# Side-chain recognition between a minibinder and GlcG

The target is the GlcG protein.

Target sequence: MKTLSFFFGASILALASSSAFAATHQQLDNAQALQVISSVKASLAAQKSFGCVAVVDVSGTLLAFERLDGAPLGCVDASIGKARTSALYRAPSVKFMERLQKGENTVLEIPHAVALGGGYPLTLNGEVVGAVGVSTPVQALDNQASETAAQALK

Starting minibinder: GVDMDRKIFLEYESKFVKQFKIVYDLLNDGDLDELTKEMGEMVKIFGIVAKYAGRVMASNDRKKARSARRRLRVREIILLEQLGKYLSKL

A model of the two together, with the target as the first chain:
Amino acid sequence: MKTLSFFFGASILALASSSAFAATHQQLDNAQALQVISSVKASLAAQKSFGCVAVVDVSGTLLAFERLDGAPLGCVDASIGKARTSALYRAPSVKFMERLQKGENTVLEIPHAVALGGGYPLTLNGEVVGAVGVSTPVQALDNQASETAAQALK
Amino acid sequence: GVDMDRKIFLEYESKFVKQFKIVYDLLNDGDLDELTKEMGEMVKIFGIVAKYAGRVMASNDRKKARSARRRLRVREIILLEQLGKYLSKL
Repeated sequence: MKTLSFFFGASILALASSSAFAATHQQLDNAQALQVISSVKASLAAQKSFGCVAVVDVSGTLLAFERLDGAPLGCVDASIGKARTSALYRAPSVKFMERLQKGENTVLEIPHAVALGGGYPLTLNGEVVGAVGVSTPVQALDNQASETAAQALK
Repeated sequence: GVDMDRKIFLEYESKFVKQFKIVYDLLNDGDLDELTKEMGEMVKIFGIVAKYAGRVMASNDRKKARSARRRLRVREIILLEQLGKYLSKL
């Protein structure tokens, strides 16, 4: 009984510590991730377009994803990679794409970065809490829809 | 041996990087016939890279093989999306 009570106490303390840690850092929850996806879908619908939308947390771990009917080839991994790039490097992923287009091939060596535009950091109260990634047939739409959805979250 | 497999892997990884740039440029402003030809060449080079990456991993050179696979994965993601955009314009 004492040994079992000690393990329960240690487990409860570990859970409480994890909850306290989560409470001291701004975090993106699933409802907010789905709100971001909804904002992107509105932007795509306005352009009569289709695509993939990914939302990740600050570690680049997937929180939510949607693939629309008619989405183009390669959009799944691209949208996730764009989001991860923006979360890990705290920047719109188009900045990496522009470097590659200008001939800076070393951008391809940056760990866990995908040099494709369409990723944008998500912020709450000035803090990056994750990122969104958008992949459609049109590069400009990828960049605009991801930025617009991030601005709507604020 | 292991040294030869590593040399072949590095040689063909270098060939793949060069071929990647050719295909990347064609995806931006090239014609379909030329794109198809150069993508075919890239697939051949990739097959050799993938084969020797597996041998290097089996030989306890796993850090080098893992890093090379990560770099190839990033390039694959880029090319596949750009191909999707290219095909959408046809």

All structures and binding outcomes described here are computed predictions, not measurements.

## Helix 1 and the margins of the interface

The first candidate carries F20W, in binder helix 1, where Phe20 rests against target Leu108. The mutation is predicted to be beneficial and is kept. Trp20 retains that contact, and binder Gln82 now meets target Leu116. The larger ring may fill this hydrophobic region better.

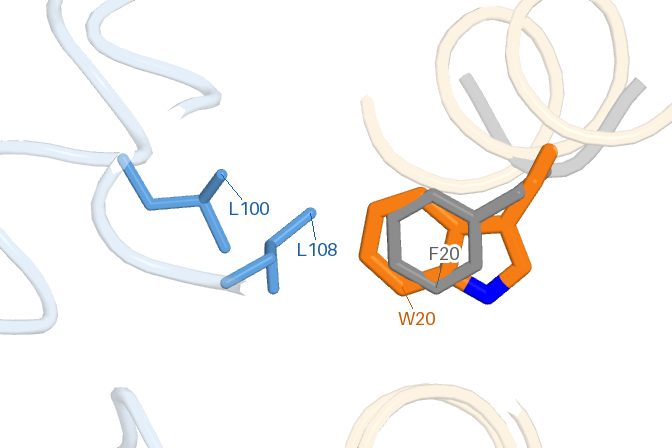
F20W near target Leu100 and Leu108, with the old side chain in gray, the new one in orange and target residues in blue. Dashes in these pictures mark polar contacts in a single prediction; only those that persist from model to model count as bonds in the text.

L87E replaces a leucine in binder helix 3 that has no lasting contact with GlcG. The predicted effect is neutral, and Leu87 stays. The glutamate finds no partner either, while binder Leu83 loses touch with target Leu73 at no evident cost.

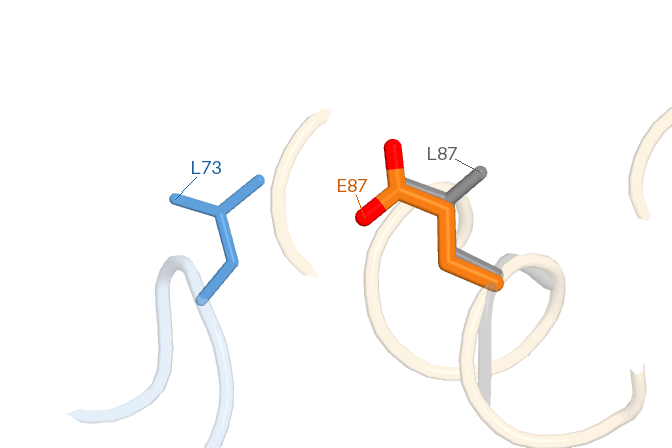
L87E, shown with target Leu73.

R6Y changes a helix 1 arginine that likewise makes no steady contact with the target. It is expected to enhance affinity and joins F20W in the best design so far. Tyr6 does not engage GlcG, but the binder shifts its pose. Binder Val17 gains target Leu100 and Leu108, and Trp20 trades target Leu108 for Met97. Binder Tyr24 leaves target Leu100, and binder Arg75 loses its salt bridge to target Glu109. The benefit appears indirect, and the contacts do not show how tyrosine brings it about.

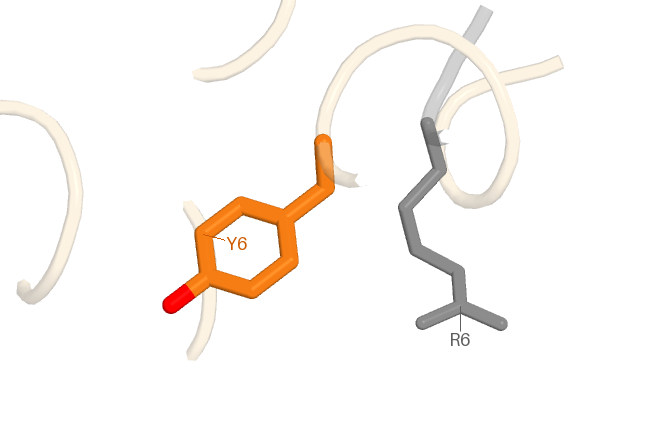
R6Y, with the old binder laid onto the new pose and no target residue close enough to draw.

## Polar side chains along helix 3

Binder Arg73 forms a salt bridge with target Asp77, and R73Q removes its charge. The mutation is predicted to be neutral and is not adopted. Gln73 holds no steady contact, suggesting that the bridge contributes little, as is common when water competes for both charges.

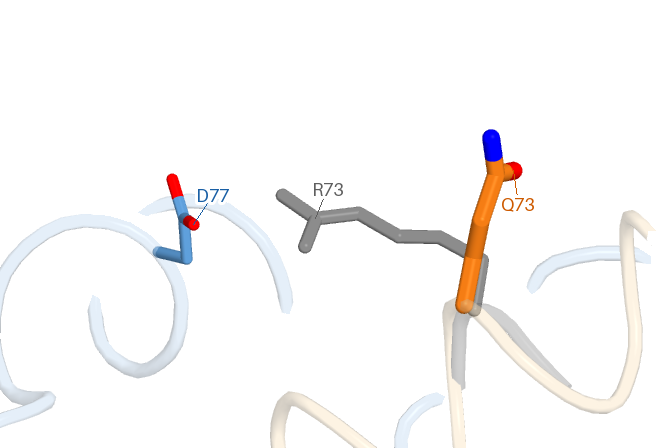
R73Q beside target Asp77.

S88F puts an aromatic ring in place of a serine that lies against target Pro137. Expected affinity is essentially unchanged, so Ser88 remains. Phe88 reaches target Phe50 and Pro72 as well as Pro137, but the broader contact brings no clear advantage.

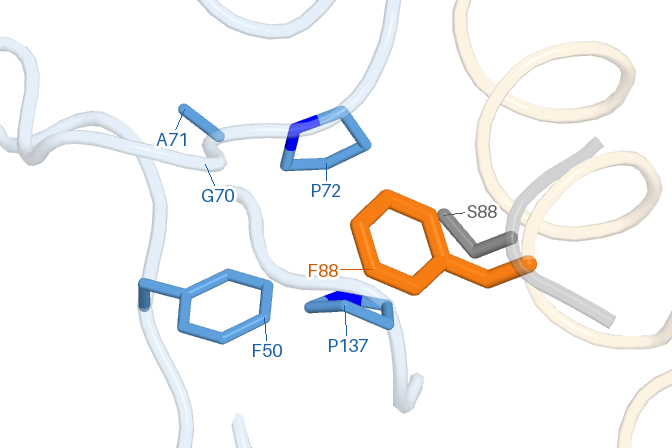
S88F among target Phe50, Pro72 and Pro137.

K85R exchanges one positive side chain for another. Binder Lys85 lies along target Pro137 and Gln139, hydrogen bonds to the Thr136 backbone and pairs with Asp142, close to the like charge of target Lys82. The mutation is expected to reduce affinity, and lysine is retained. Arg85 preserves these interactions and even adds a hydrogen bond to target Gln139. Elsewhere, however, binder Tyr24 loses a backbone hydrogen bond with that glutamine, binder Leu27 parts from it, and Trp20 exchanges target Ala115 for Gln101. The bulkier guanidinium group may disturb how helix 1 sits around target Gln139.

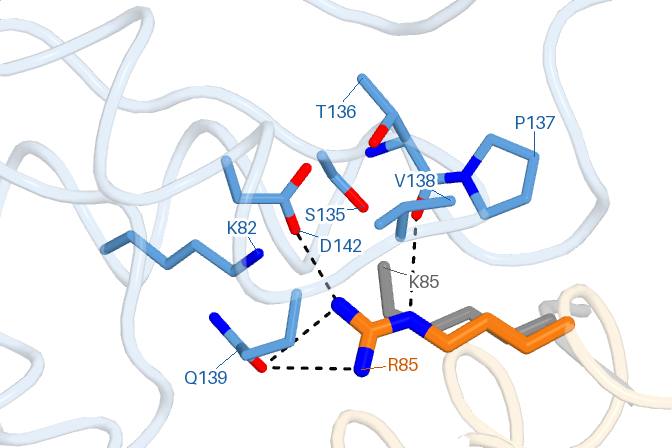
K85R with target Lys82, Thr136, Pro137, Gln139 and Asp142.

Binder Gln82 also hydrogen bonds to target Gln139, and Q82N shortens it by one methylene. The predicted effect is negligible, leaving the best design so far unchanged. Asn82 only grazes target Leu116 and Gln139, so the bond seems dispensable.

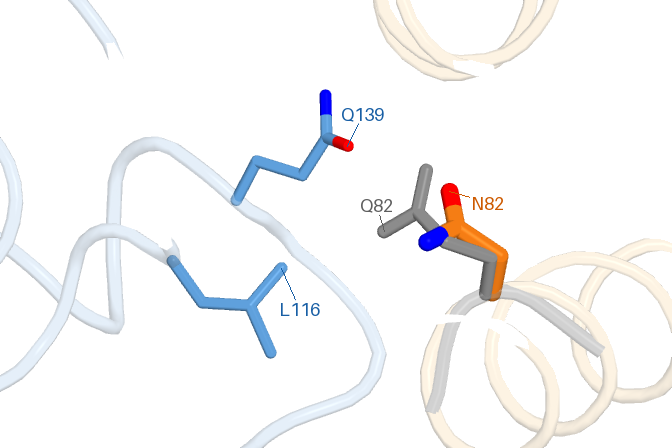
Q82N near target Leu116 and Gln139.

R75M replaces an arginine that leans on target Leu108 and hydrogen bonds to its backbone. The predicted effect is positive, and the mutation is carried forward with F20W+R6Y. Met75 keeps the packing without the hydrogen bond. Binder Ser14 and Ser67 gain hydrogen bonds to target Asn105 and Glu109, respectively. Binder Trp20 moves from target Ala115 to Gln101, and binder Val17 leaves target Leu108. A flexible nonpolar chain plausibly suits this leucine better than a charge that has already lost its salt bridge.

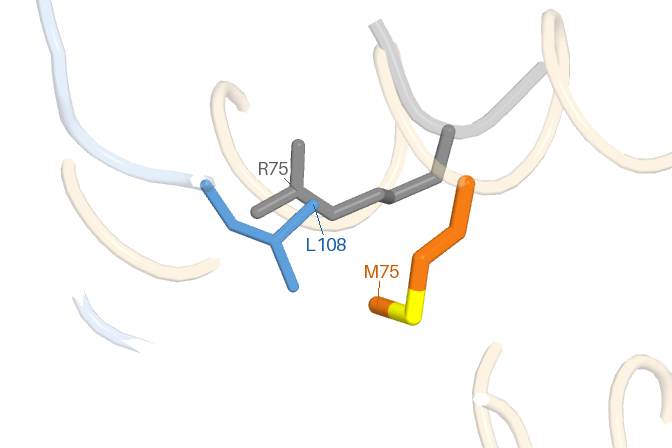
R75M beside target Leu108.

E81F alters a glutamate that touches target Ala78 and Leu116, pairs with Lys82 and hydrogen bonds to Ser135, but also lies near the negative charge of target Asp142. The candidate is predicted to bind about as well as the best design so far and is set aside. Phe81 contacts target Gly74, Cys75, Ala78, Ser135 and Thr136, and binder Leu80 settles against target Leu73 and Gly74. Among other adjustments, binder Ser14 loses its bond to target Asn105. New packing and relief of repulsion may offset the lost polar interactions.

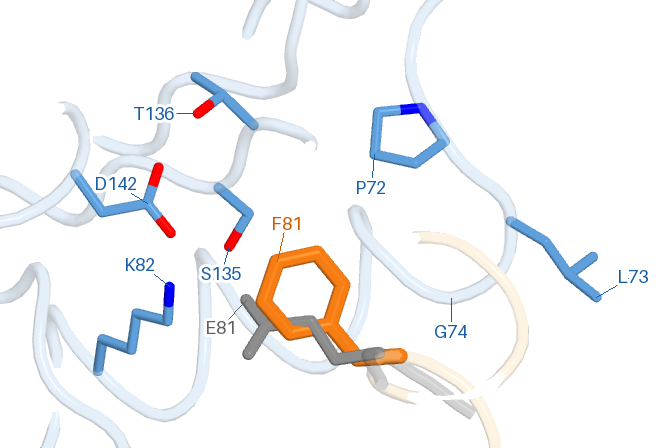
E81F with target Gly74, Lys82, Ser135, Thr136 and Asp142.

## The patch at target Met97 and the surrounding hydrogen bonds

Binder Trp20 now lies against target Met97, Leu100, Gln101 and Leu116, and W20H gives it a smaller, more polar ring. This is predicted to be neutral, and tryptophan stays. His20 keeps only target Met97, and the contacts do not explain why the loss is tolerated.

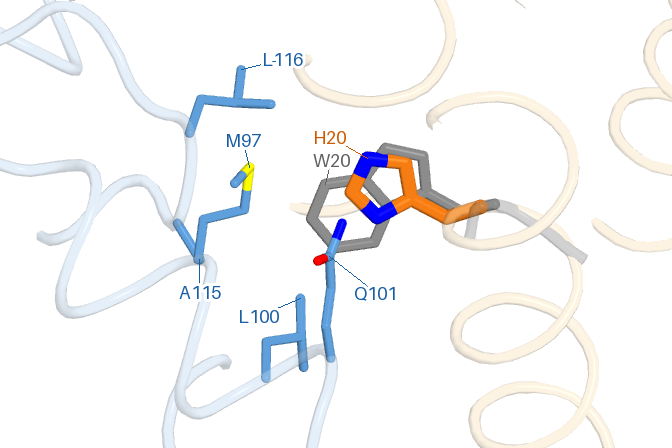
W20H facing target Met97, Leu100, Gln101 and Leu116.

Q82S returns to the binder glutamine that bonds to target Gln139. No appreciable change in affinity is expected, and the mutation is not kept. Ser82 has no stable partner, which agrees with Q82N in suggesting a minor role for this side chain.

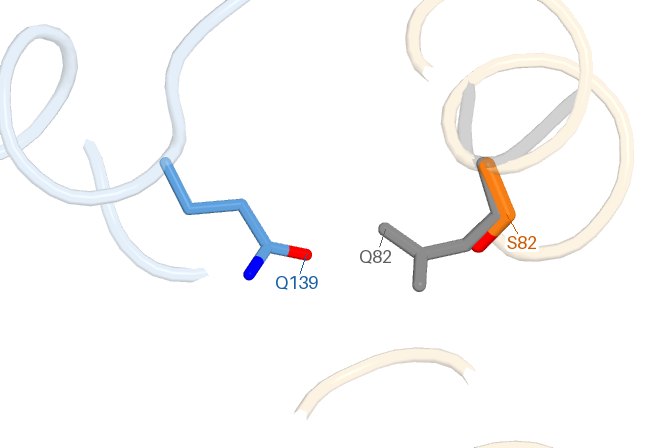
Q82S, shown with target Gln139.

S67G removes the helix 3 hydroxyl that hydrogen bonds to target Glu109. The predicted effect is neutral, so the serine remains. Gly67 scarcely reaches the glutamate, making it unlikely that this bond alone accounts for the predicted benefit of R75M.

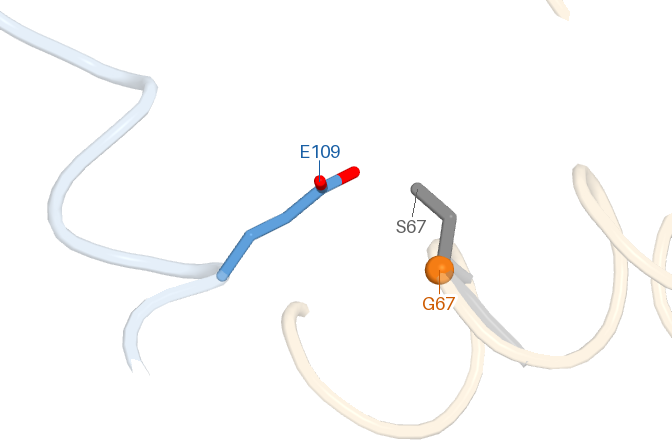
S67G near target Glu109.

W20N substitutes a small amide for the ring covering target Met97, Leu100, Gln101 and Leu116. Predicted affinity is about level with that of the best design so far, which stands. Asn20 makes no persistent contact, and binder Gln82 loses its bond to target Gln139. In this background, the design apparently does not depend on the ring.

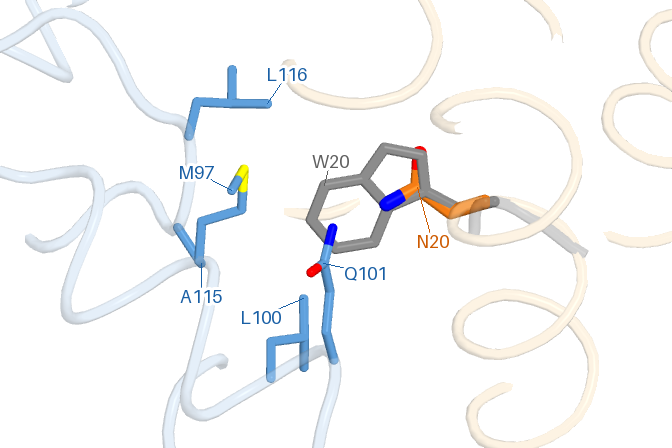
W20N with target Met97, Leu100, Gln101 and Leu116.

W20F restores the starting residue where tryptophan covers that same patch. The reversal is predicted to be neutral and is not adopted. Phe20 touches the same target residues as Trp20. The early advantage of tryptophan may belong to the original pose, in which it faces target Leu108.

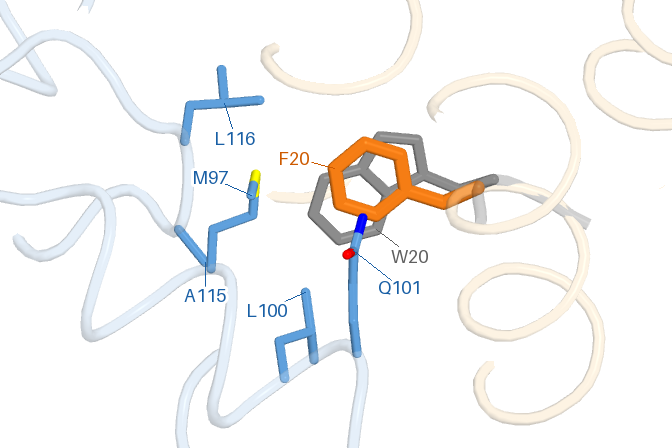
W20F beside target Met97, Leu100, Gln101 and Leu116.

## Arginines facing target Glu109

R71S trims a helix 3 arginine that contacts target Leu108 and forms a salt bridge with Glu109. Expected affinity is much the same, and Arg71 is retained. Ser71 merely brushes both residues, and binder Ser14 loses its bond to target Asn105. This salt bridge, too, seems to add little.

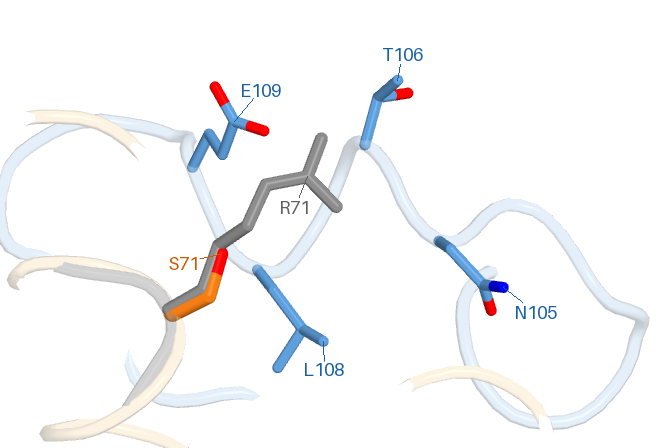
R71S with target Asn105, Thr106, Leu108 and Glu109.

R70M changes the neighboring binder arginine, which rests against target Glu109 without a salt bridge. The predicted effect is neutral, and the mutation is left out. Met70 makes the same contact, which suggests that charge is not required there.

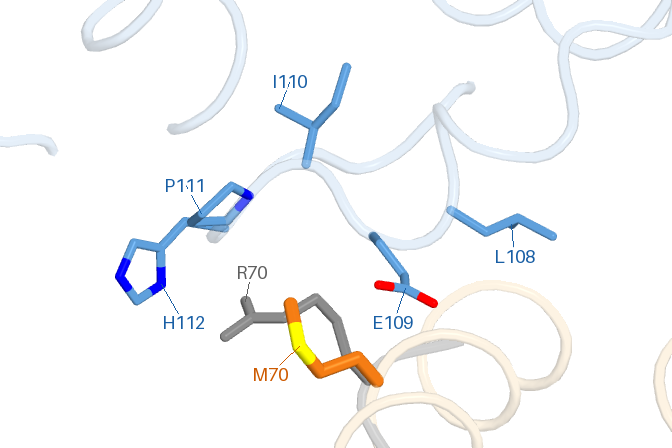
R70M near target Leu108, Glu109, Ile110 and Pro111.

## What GlcG asks of a binder

The best design overall is R6Y+F20W+R75M. Its predicted improvement over the start is large, and its interface is modelled with confidence.

Final sequence: GVDMDYKIFLEYESKFVKQWKIVYDLLNDGDLDELTKEMGEMVKIFGIVAKYAGRVMASNDRKKARSARRRLRVMEIILLEQLGKYLSKL

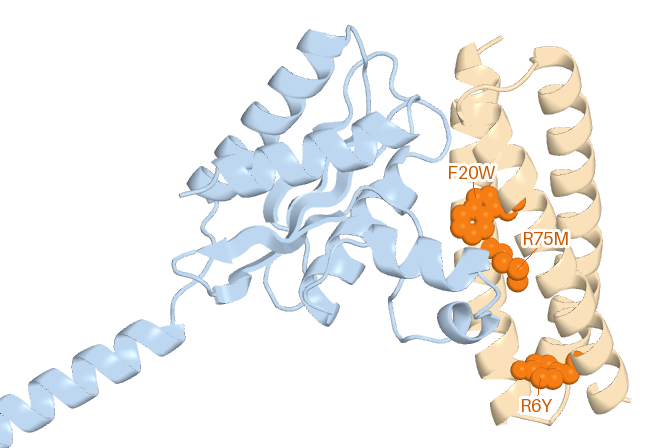
The final complex, with the target in pale blue, the binder in pale orange and the side chains changed by R6Y+F20W+R75M as orange spheres.

The predictions favor a binder that lays helices 1 and 3 across the target's nonpolar side chains. Binder Val74 and Met75 meet target Leu108, and methionine is preferred to arginine at position 75. Binder Val17, Ile77 and Ile78 cover target Leu100, Val114 and Leu116, respectively, although no mutation tests them. Tyrosine is favored over arginine at binder position 6, apparently through the pose. Tryptophan helps at position 20 initially, but smaller residues do about as well once Tyr6 and Met75 are present.

Near target Thr136 and Asp142, the predictions favor keeping lysine at binder position 85 and avoiding arginine. The polar side chains at binder positions 67, 70, 71, 73 and 82 each tolerate the replacements tried, taken singly, and phenylalanine at 81 or 88 offers no predicted gain. An added contact is therefore best judged together with what it displaces elsewhere in the interface.